Side-chain swaps in an antibody Fv against flagellar protein FliT

The target is flagellar protein FliT from Dickeya chrysanthemi: MENLSPLLIEYQGLLKLIRNIKAMALNGLWDDVVEQEIVYIQSIERISQINVPANIPSTVQLQFRQLLQDILDTESQVKELLQNRMQELAVLIQQSQNQKSINNTYAEFSDDILPGKPQP

The starting antibody Fv is: VH: QVQLVQSGAEVKKPGASVKVSCKASGYTFIPSAINWVRQAPRQGLEWMGMISTFDGSTRYAQKFKDRVTMTRDTSTSTVYMELSSLRSEDTAVYYCARMIMFGGSPLNISYWGQGTLVTVSS VL: DIVMTQTPLSLSVTPGQPASISCRSSESLLYSGSLHQLYWYLHKPGQPPQLLIYLGSYRHSGVPDRFSGSGSGTDFTLKISRVEAEDVGVYYCMQGLQYPFTFGGGTKVEIK

The two are predicted to dock like this:
């Protein structure tokens, strides 16, 4: 039986990484989220290249499947947090555009009727 | 390192079916899928569909939906692509390729089989 | 379906000189954060396609550092800083954001 401890450590590392990303997202640390997402993706690519031997014990298979399930659940939670952030930014962009329209209208009035600002 | 080995070249008549196999040399717990991509003579690459090696679910390009079936045999780490009602325009090299996923979405499609030439002629 | 448009259709490059290939998508390929579902492949005759760049800008393991991917939204570029004889082939971009996955039409790179 090949030693599976290095592979187990790799999967435990993935879980730690994605849990840290979740914590950063919950705390609004979006720059850190982006940086760590890169590390996470590169870790998945590296680990995916490691073949799992056929005929590993069922108790070891269960251990890996439980780790994988926790990873997938956490990935899903992070995806939701990121989608909510993207939606929040879209709203803020729209509000900024609306404020520009209002300011343009006010500047037009100031030039013609209410010169509250110095003319350019 | 993962290797994908495909079945050999096939010559078919119009109206027949072809079934191409793709055997993986290894297994990963990371969610993955086998994609099928073809290239007809003097044309580009065309995605046909995929089958998850995690849960067996399939997704087919609309163009092939009525004619393609993808299956797997987990005991042999082999996936199959069957294309029915063959026409001369189905003459192509057919590739299988392993996709790794994260968050339910593609990360990359990096390991490709050697390709299987399917020739459809009367 | 997302349409992928590559330019140019072909390039003839002096060895050691840079090359640049453009790929435009009909829709934004932004997936999450700064990640884009955009991939670059090199296809040499008689060989399977080789992945060069994944998720917009990440080099696949074993790909020389003379290859780089950049871009965002709908516009993407593959750059080869110094073209070598082994780089000859047809380059394809691919999107992985929506099914069906779709490829660009290809860019043939030759040595002059």
């Amino acid at each position: 039986m090949e030693n599976l401890s290095p592979l187990l450590i790799e999967y435990q590392g993935l879980l730690k990484l994605i849990r840290n990303i979740k914590a950063m997202a919950l705390n609004g640390l979006w720059d850190d989220v982006v940086e760590q997402e890169i590390v996470y993706i590169q870790s998945i690519e590296r680990i995916s290249q490691i073949n799992v031997p056929a005929n590993i014990p069922s108790t070891v298979q269960l251990q890996f499947r439980q780790l994988l399930q926790d990873i997938l659940d956490t990935e899903s939670q992070v995806k939701e947090l990121l989608q909510n952030r993207m939606q929040e930014l879209a709203v803020l962009i729209q509000q900024s555009q609306n404020q520009k329209s209002i300011n343009n209208t006010y500047a037009e009035f100031s030039d013609d009727i209410l010169p509250g600002k110095p003319q350019p | 390192q993962v290797q994908l080995v495909q079945s050999g070249a096939e010559v078919k008549k119009p109206g027949a079916s072809v079934k191409v196999s793709c055997k993986a040399s290894g297994y990963t717990f990371i969610p993955s899928a086998i994609n099928w991509v073809r290239q007809a003579p003097r044309q580009g690459l065309e995605w046909m569909g995929m089958i998850s090696t995690f849960d067996g679910s399939t997704r087919y390009a609309q163009k092939f939906k009525d004619r393609v079936t993808m299956t797997r045999d987990t005991s042999t780490s082999t996936v199959y692509m069957e294309l029915s009602s063959l026409r001369s325009e189905d003459t192509a090299v057919y590739y299988c390729a392993r996709m790794i996923m994260f968050g339910g979405s593609p990360l990359n499609i990096s390991y490709w089989g050697q390709g299987t030439l399917v020739t459809v002629s009367s | 379906d997302i349409v992928m448009t590559q330019t140019p259709l072909s390039l003839s490059v002096t060895p050691g000189q840079p090359a640049s290939i453009s790929c435009r998508s009909s829709e934004s390929l932004l997936y999450s954060g700064s990640l884009h579902q955009l991939y670059w492949y090199l296809h040499k005759p008689g060989q399977p396609p080789q992945l060069l760049i994944y998720l917009g800008s990440y080099r696949h393991s074993g790909v020389p550092d003379r290859f780089s991917g950049s871009g965002s939204g709908t516009d993407f570029t593959l750059k080869i800083s110094r073209v070598e004889a082994e780089d000859v082939g047809v380059y394809y971009c691919m999107q992985g954001l929506q099914y069906p996955f779709t490829f660009g039409g290809g860019t043939k790179v030759e040595i002059k």

All structures and binding outcomes are predictions from modeled complexes, not measurements. Numbering is sequential along each chain, with H: and L: marking the binder's heavy and light chains and target residues left unprefixed.

The first mutant carries L:S34G in CDR-L1, and predicted affinity is essentially unchanged. The serine only grazes V34 of the target and the glycine has no stable partner, so this side chain seems to contribute little. The starting design remains the current lead.

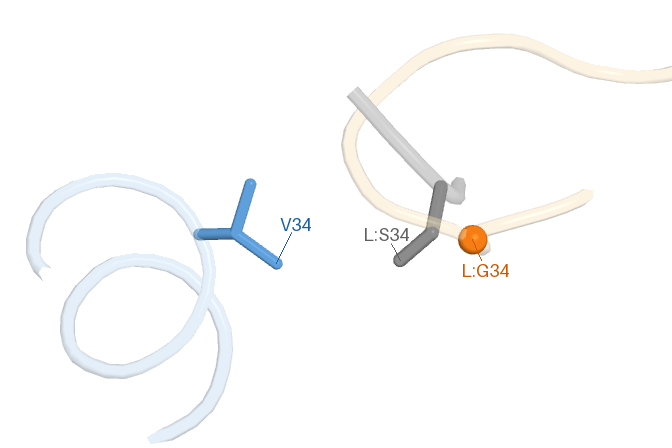
L:S34G is shown beside target V34, with the old side chain gray, the new one orange and target residues blue. The close-ups each come from a single predicted structure, whose polar contacts are dashed; the text goes by what most predictions agree on, which may be fewer bonds.

Combining L:S34G with L:Y58R in CDR-L2 is predicted to be harmless but brings no gain. The tyrosine rests against I38, whereas the arginine only brushes I38, I41 and Q42, which suggests that the ring is dispensable.

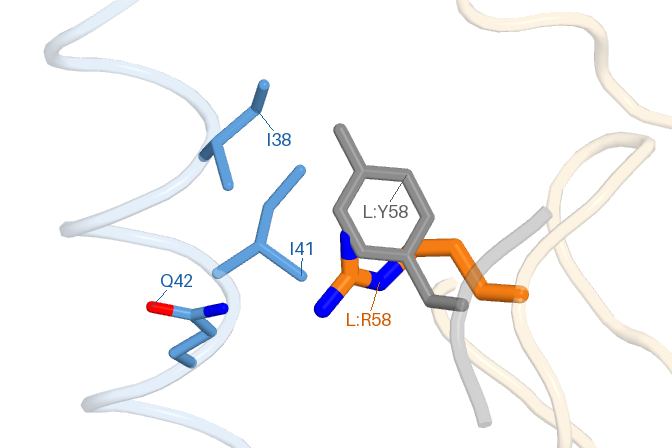
L:Y58R is shown with I38, I41 and Q42.

With L:L35W in CDR-L1, the Fv is predicted to bind about as well as the current lead. Leucine and tryptophan both lie against E37 and I41, so the extra bulk reaches no new partner.

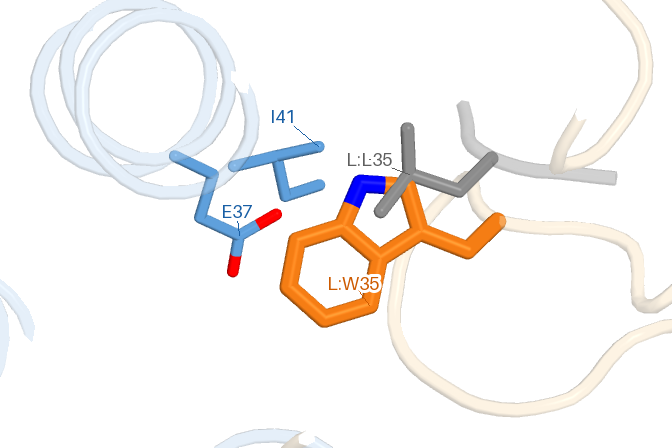
L:L35W is shown with E37 and I41.

The pair H:I30L in CDR-H1 and L:H60F in CDR-L2 slightly increases predicted affinity, and this mutant becomes the current lead. The leucine keeps the isoleucine's contacts with Y11 and S48, reaches I44 and I47, and adds a backbone hydrogen bond to Y11. Branching farther from the backbone may suit this largely hydrophobic patch. The phenylalanine replaces a hydrogen bond to E45 with packing, and neither swap can be credited alone.

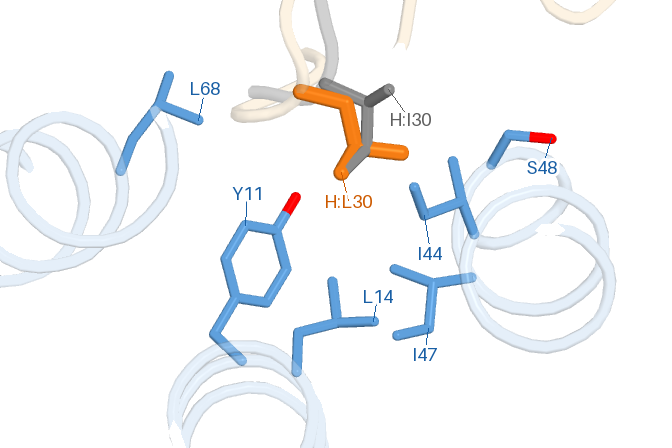
H:I30L is shown among Y11, L14, I44, I47, S48 and L68.

Swapping L:L30V in CDR-L1 and L:Y54R in the framework leaves predicted affinity about level. The shorter valine loses touch with M86, while the arginine turns packing against E45 into a salt bridge. The effects may cancel, or both may be small.

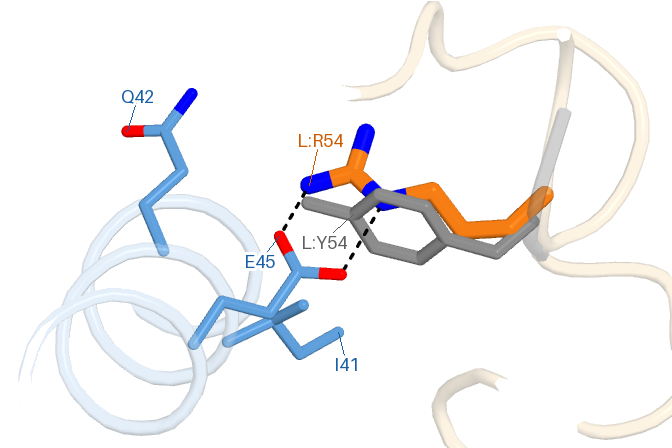
L:Y54R is shown with I41, Q42 and E45.

The mutant with H:L30I and L:F60A is probably a poorer predicted binder. The restored isoleucine holds Y11 and I44 but loses I47 and S48, and the small alanine no longer reaches E45. Thinner packing at either site could be responsible.

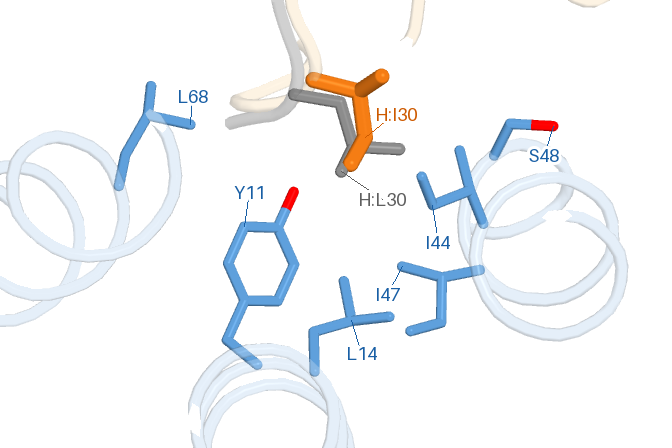
H:L30I is shown among Y11, L14, I44, I47, S48 and L68.

Placing two lysines in CDR-H3, H:F102K and H:G103K, sharply decreases predicted affinity. H:K102 gives up the phenylalanine's contact with I41 for others, including a salt bridge to E37, while H:K103 loses the backbone hydrogen bond to K79. The binder also shifts on the target. Charged groups may be costly on this partly hydrophobic surface, though the two swaps cannot be separated.

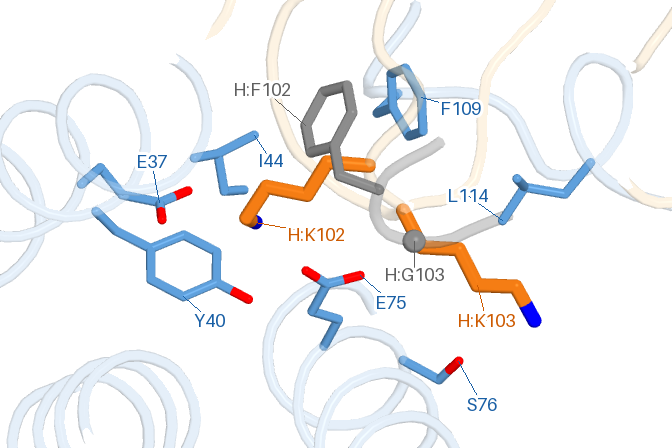
H:F102K and H:G103K are shown with E37, Y40, I44, E75, F109 and L114.

Together, H:L107Y in CDR-H3 and L:Y54R are predicted to be harmful. H:Y107 keeps I41 and hydrogen bonds to E37, but loses the leucine's contacts with I44 and E45. Since L:R54 makes the same E45 salt bridge that is tolerated alongside L:L30V, the tyrosine is the likelier cause.

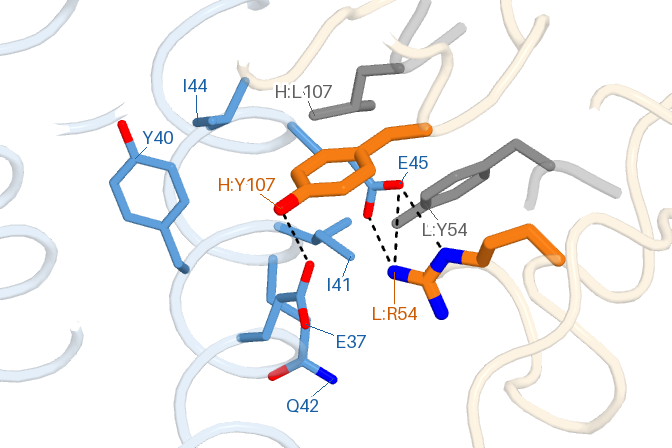
H:L107Y and L:Y54R are shown with E37, Y40, I41, Q42, I44 and E45.

The single swap H:S105D in CDR-H3 yields a better predicted binder, which becomes the current lead. Where serine only skims K79, aspartate forms a salt bridge with it. Pairing this lysine with an opposite charge plausibly explains the gain.

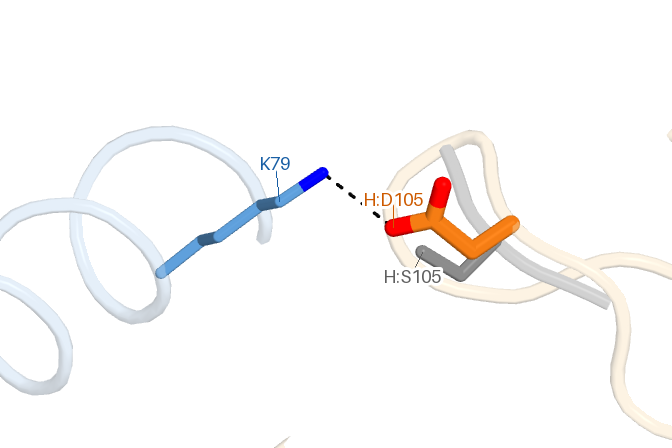
H:S105D is shown beside K79.

Reversing that charge with H:D105R decreases predicted affinity. The arginine finds no lasting partner, and both the salt bridge and the backbone hydrogen bond from H:G103 to K79 disappear, as expected if like charges keep apart.

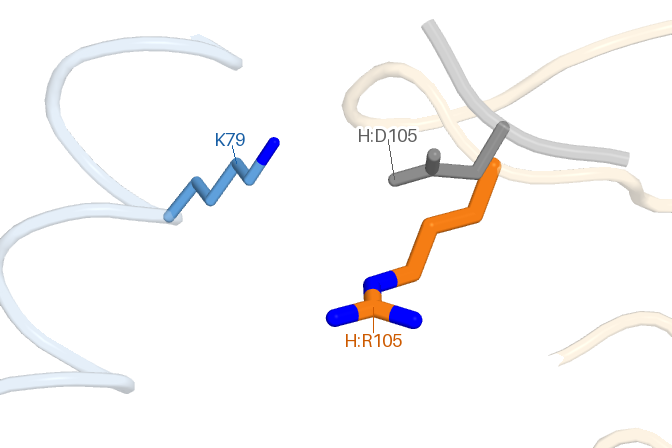
H:D105R is shown beside K79.

A mutant combining H:D105Q with L:S61D in CDR-L2 is predicted to bind worse. The neutral glutamine lies against P118 instead of pairing with K79. L:D61 contacts Q49 but also brings negative charge near E45. Either swap could contribute, although the result again fits a preference for an acid opposite K79.

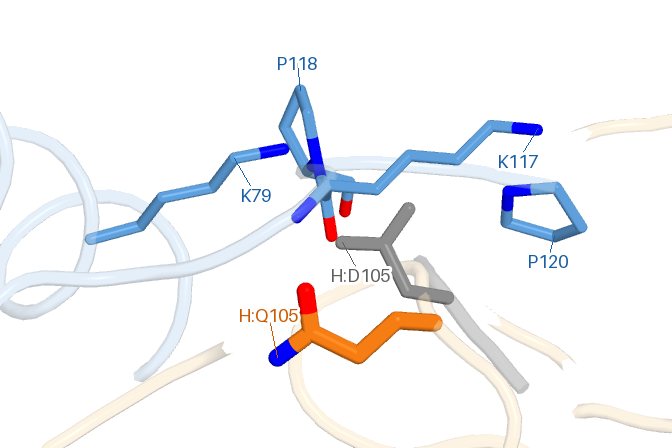
H:D105Q is shown with K79, K117, P118 and P120.

H:L30W makes no appreciable difference to predicted affinity and is not retained. The tryptophan adds L14, I44, L68 and I71 as neighbors but gives up I47 and the backbone hydrogen bond to Y11. The patch apparently has room for a large ring without rewarding it.

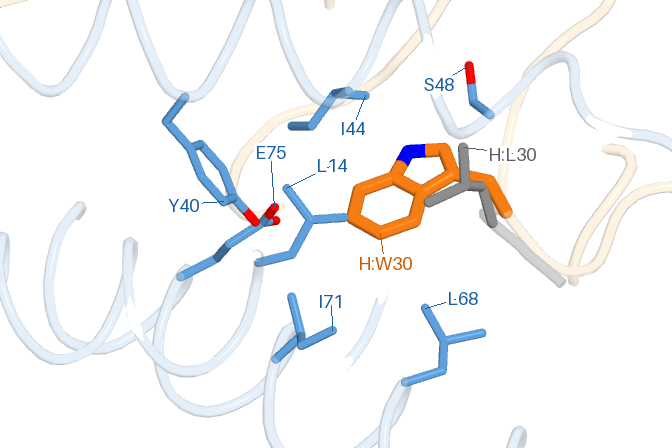
H:L30W is shown among L14, Y40, I44, S48, L68 and I71.

The CDR-H1 swaps H:T28L and H:P31A are predicted to be neutral overall. The leucine settles against Y11 and F64, where threonine offers little contact, and the alanine meets Y11 and L68 in place of L72. The binder shifts and H:Y27 loses its hold on V52, perhaps offsetting the new packing.

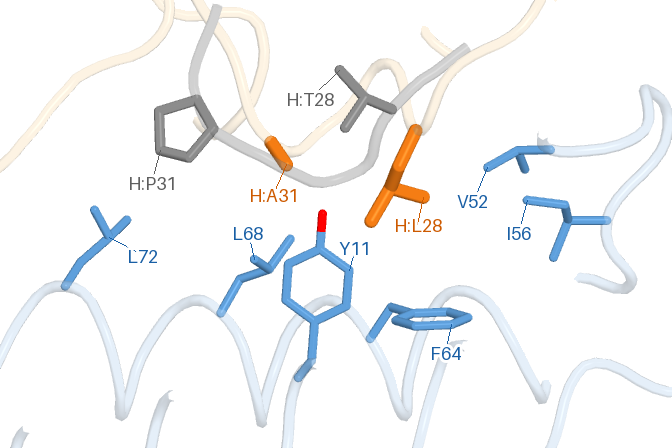
H:T28L and H:P31A are shown with Y11, V52, I56, F64, L68 and L72.

With H:S110D in CDR-H3 and L:Y58R, predicted affinity stays near that of the current lead. The aspartate makes only glancing contact with S48 and Q49, little more than the unengaged serine, and the arginine trades I38 for I41 and Q42. Neither new charge forms a salt bridge with the target.

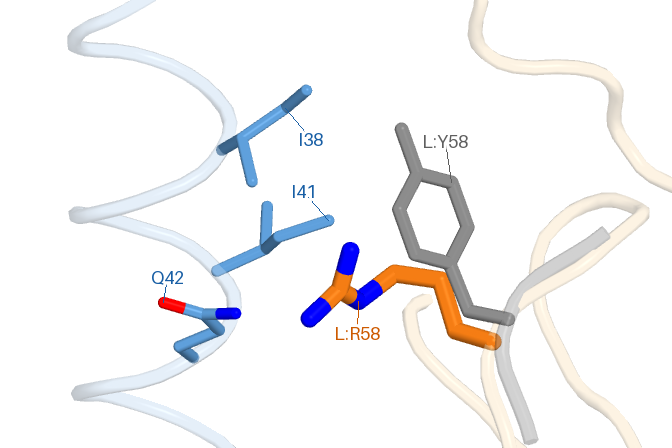
L:Y58R is shown with I38, I41 and Q42.

Pairing H:T28I with L:G56A in CDR-L2 gives a poorer predicted binder. The isoleucine leans on S48 instead of grazing Y11 and V52, and H:Y27 loses its packing against V52. Neither L:G56 nor L:A56 steadily touches the target, and the contacts offer no clear explanation.

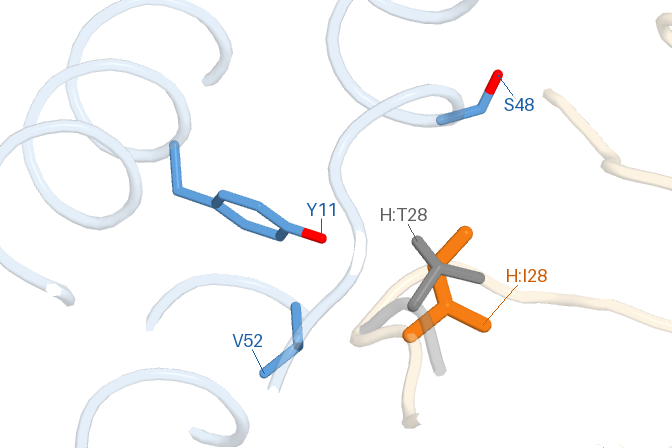
H:T28I is shown with Y11, S48 and V52.

The CDR-H3 swaps H:R98T and H:G103Y increase predicted affinity, and the mutant takes over as the current lead. The tyrosine preserves the glycine's backbone hydrogen bonds to E75 and K79, nestles among I18, E37, E75, V78, K79 and L82, and hydrogen bonds to E37. The threonine loses the arginine's bond to the S48 backbone. Filling space that glycine leaves empty is a likely benefit, but the binder also repositions and neither swap is tested alone.

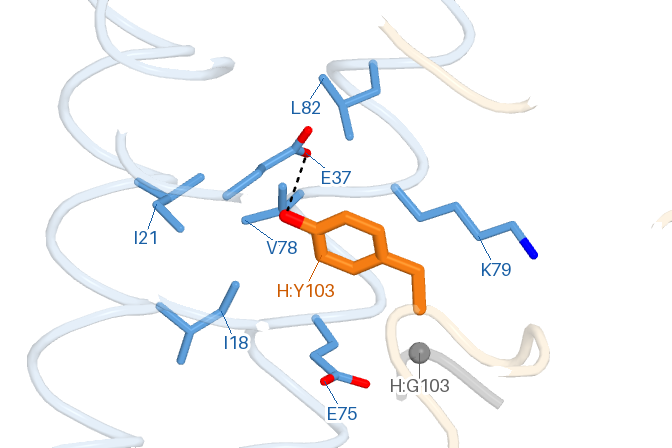
H:G103Y is shown among I18, I21, E37, E75, V78, K79 and L82.

With H:F29W in CDR-H1 and H:F102K, the Fv is predicted to bind far worse. The tryptophan keeps Y11, V52 and F64 and exchanges R65 for I56 and Q61. The lysine still touches I41 and gains a salt bridge to E37, so these contacts do not explain the drop. H:F102K occurs in both severely weakened predicted binders, which casts suspicion on it without isolating it.

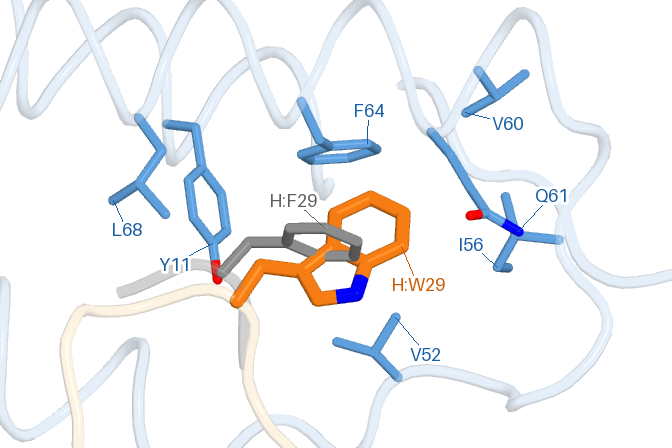
H:F29W is shown among Y11, V52, I56, Q61 and F64.

The best design carries H:I30L, H:R98T, H:G103Y, H:S105D and L:H60F, and is predicted to bind far better than the starting Fv. Its sequence is: VH: QVQLVQSGAEVKKPGASVKVSCKASGYTFLPSAINWVRQAPRQGLEWMGMISTFDGSTRYAQKFKDRVTMTRDTSTSTVYMELSSLRSEDTAVYYCATMIMFYGDPLNISYWGQGTLVTVSS VL: DIVMTQTPLSLSVTPGQPASISCRSSESLLYSGSLHQLYWYLHKPGQPPQLLIYLGSYRFSGVPDRFSGSGSGTDFTLKISRVEAEDVGVYYCMQGLQYPFTFGGGTKVEIK

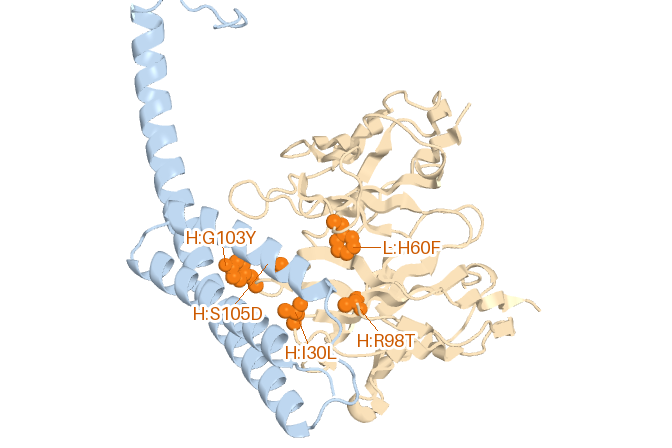
The final complex is shown with the target pale blue, the binder pale orange and the side chains that differ from the start as orange spheres.

The predictions favor a binder that covers the FliT helices with hydrophobic side chains and adds a well-placed charge. In CDR-H1, aromatic H:F29 and aliphatic H:L30 surround Y11, while H:Y27 pairs with the backbone of the V52 loop. H:P31 and H:F54 cover L68 and L72. In CDR-H3, the preferred set is nonpolar H:F102 and H:L107 against I41, a tyrosine at H:103 (seen only with H:T98) reaching I18, V78 and L82, and an aspartate at H:105 opposite K79, the only gain traced to a single swap. The light chain lays the rings of L:Y54 and L:F60 against E45 and tolerates the changes tried at L:34, L:35 and L:58.

The predictions disfavor a positive charge at H:105. On the less direct evidence of paired swaps, they also argue against lysines at H:102 and H:103, glutamine at H:105 and tyrosine at H:107. Extra bulk or a new salt bridge is not enough by itself: tryptophan at H:30 or L:35 leaves predicted affinity level, and no mutant that pairs a basic residue with E37 or E45 increases it.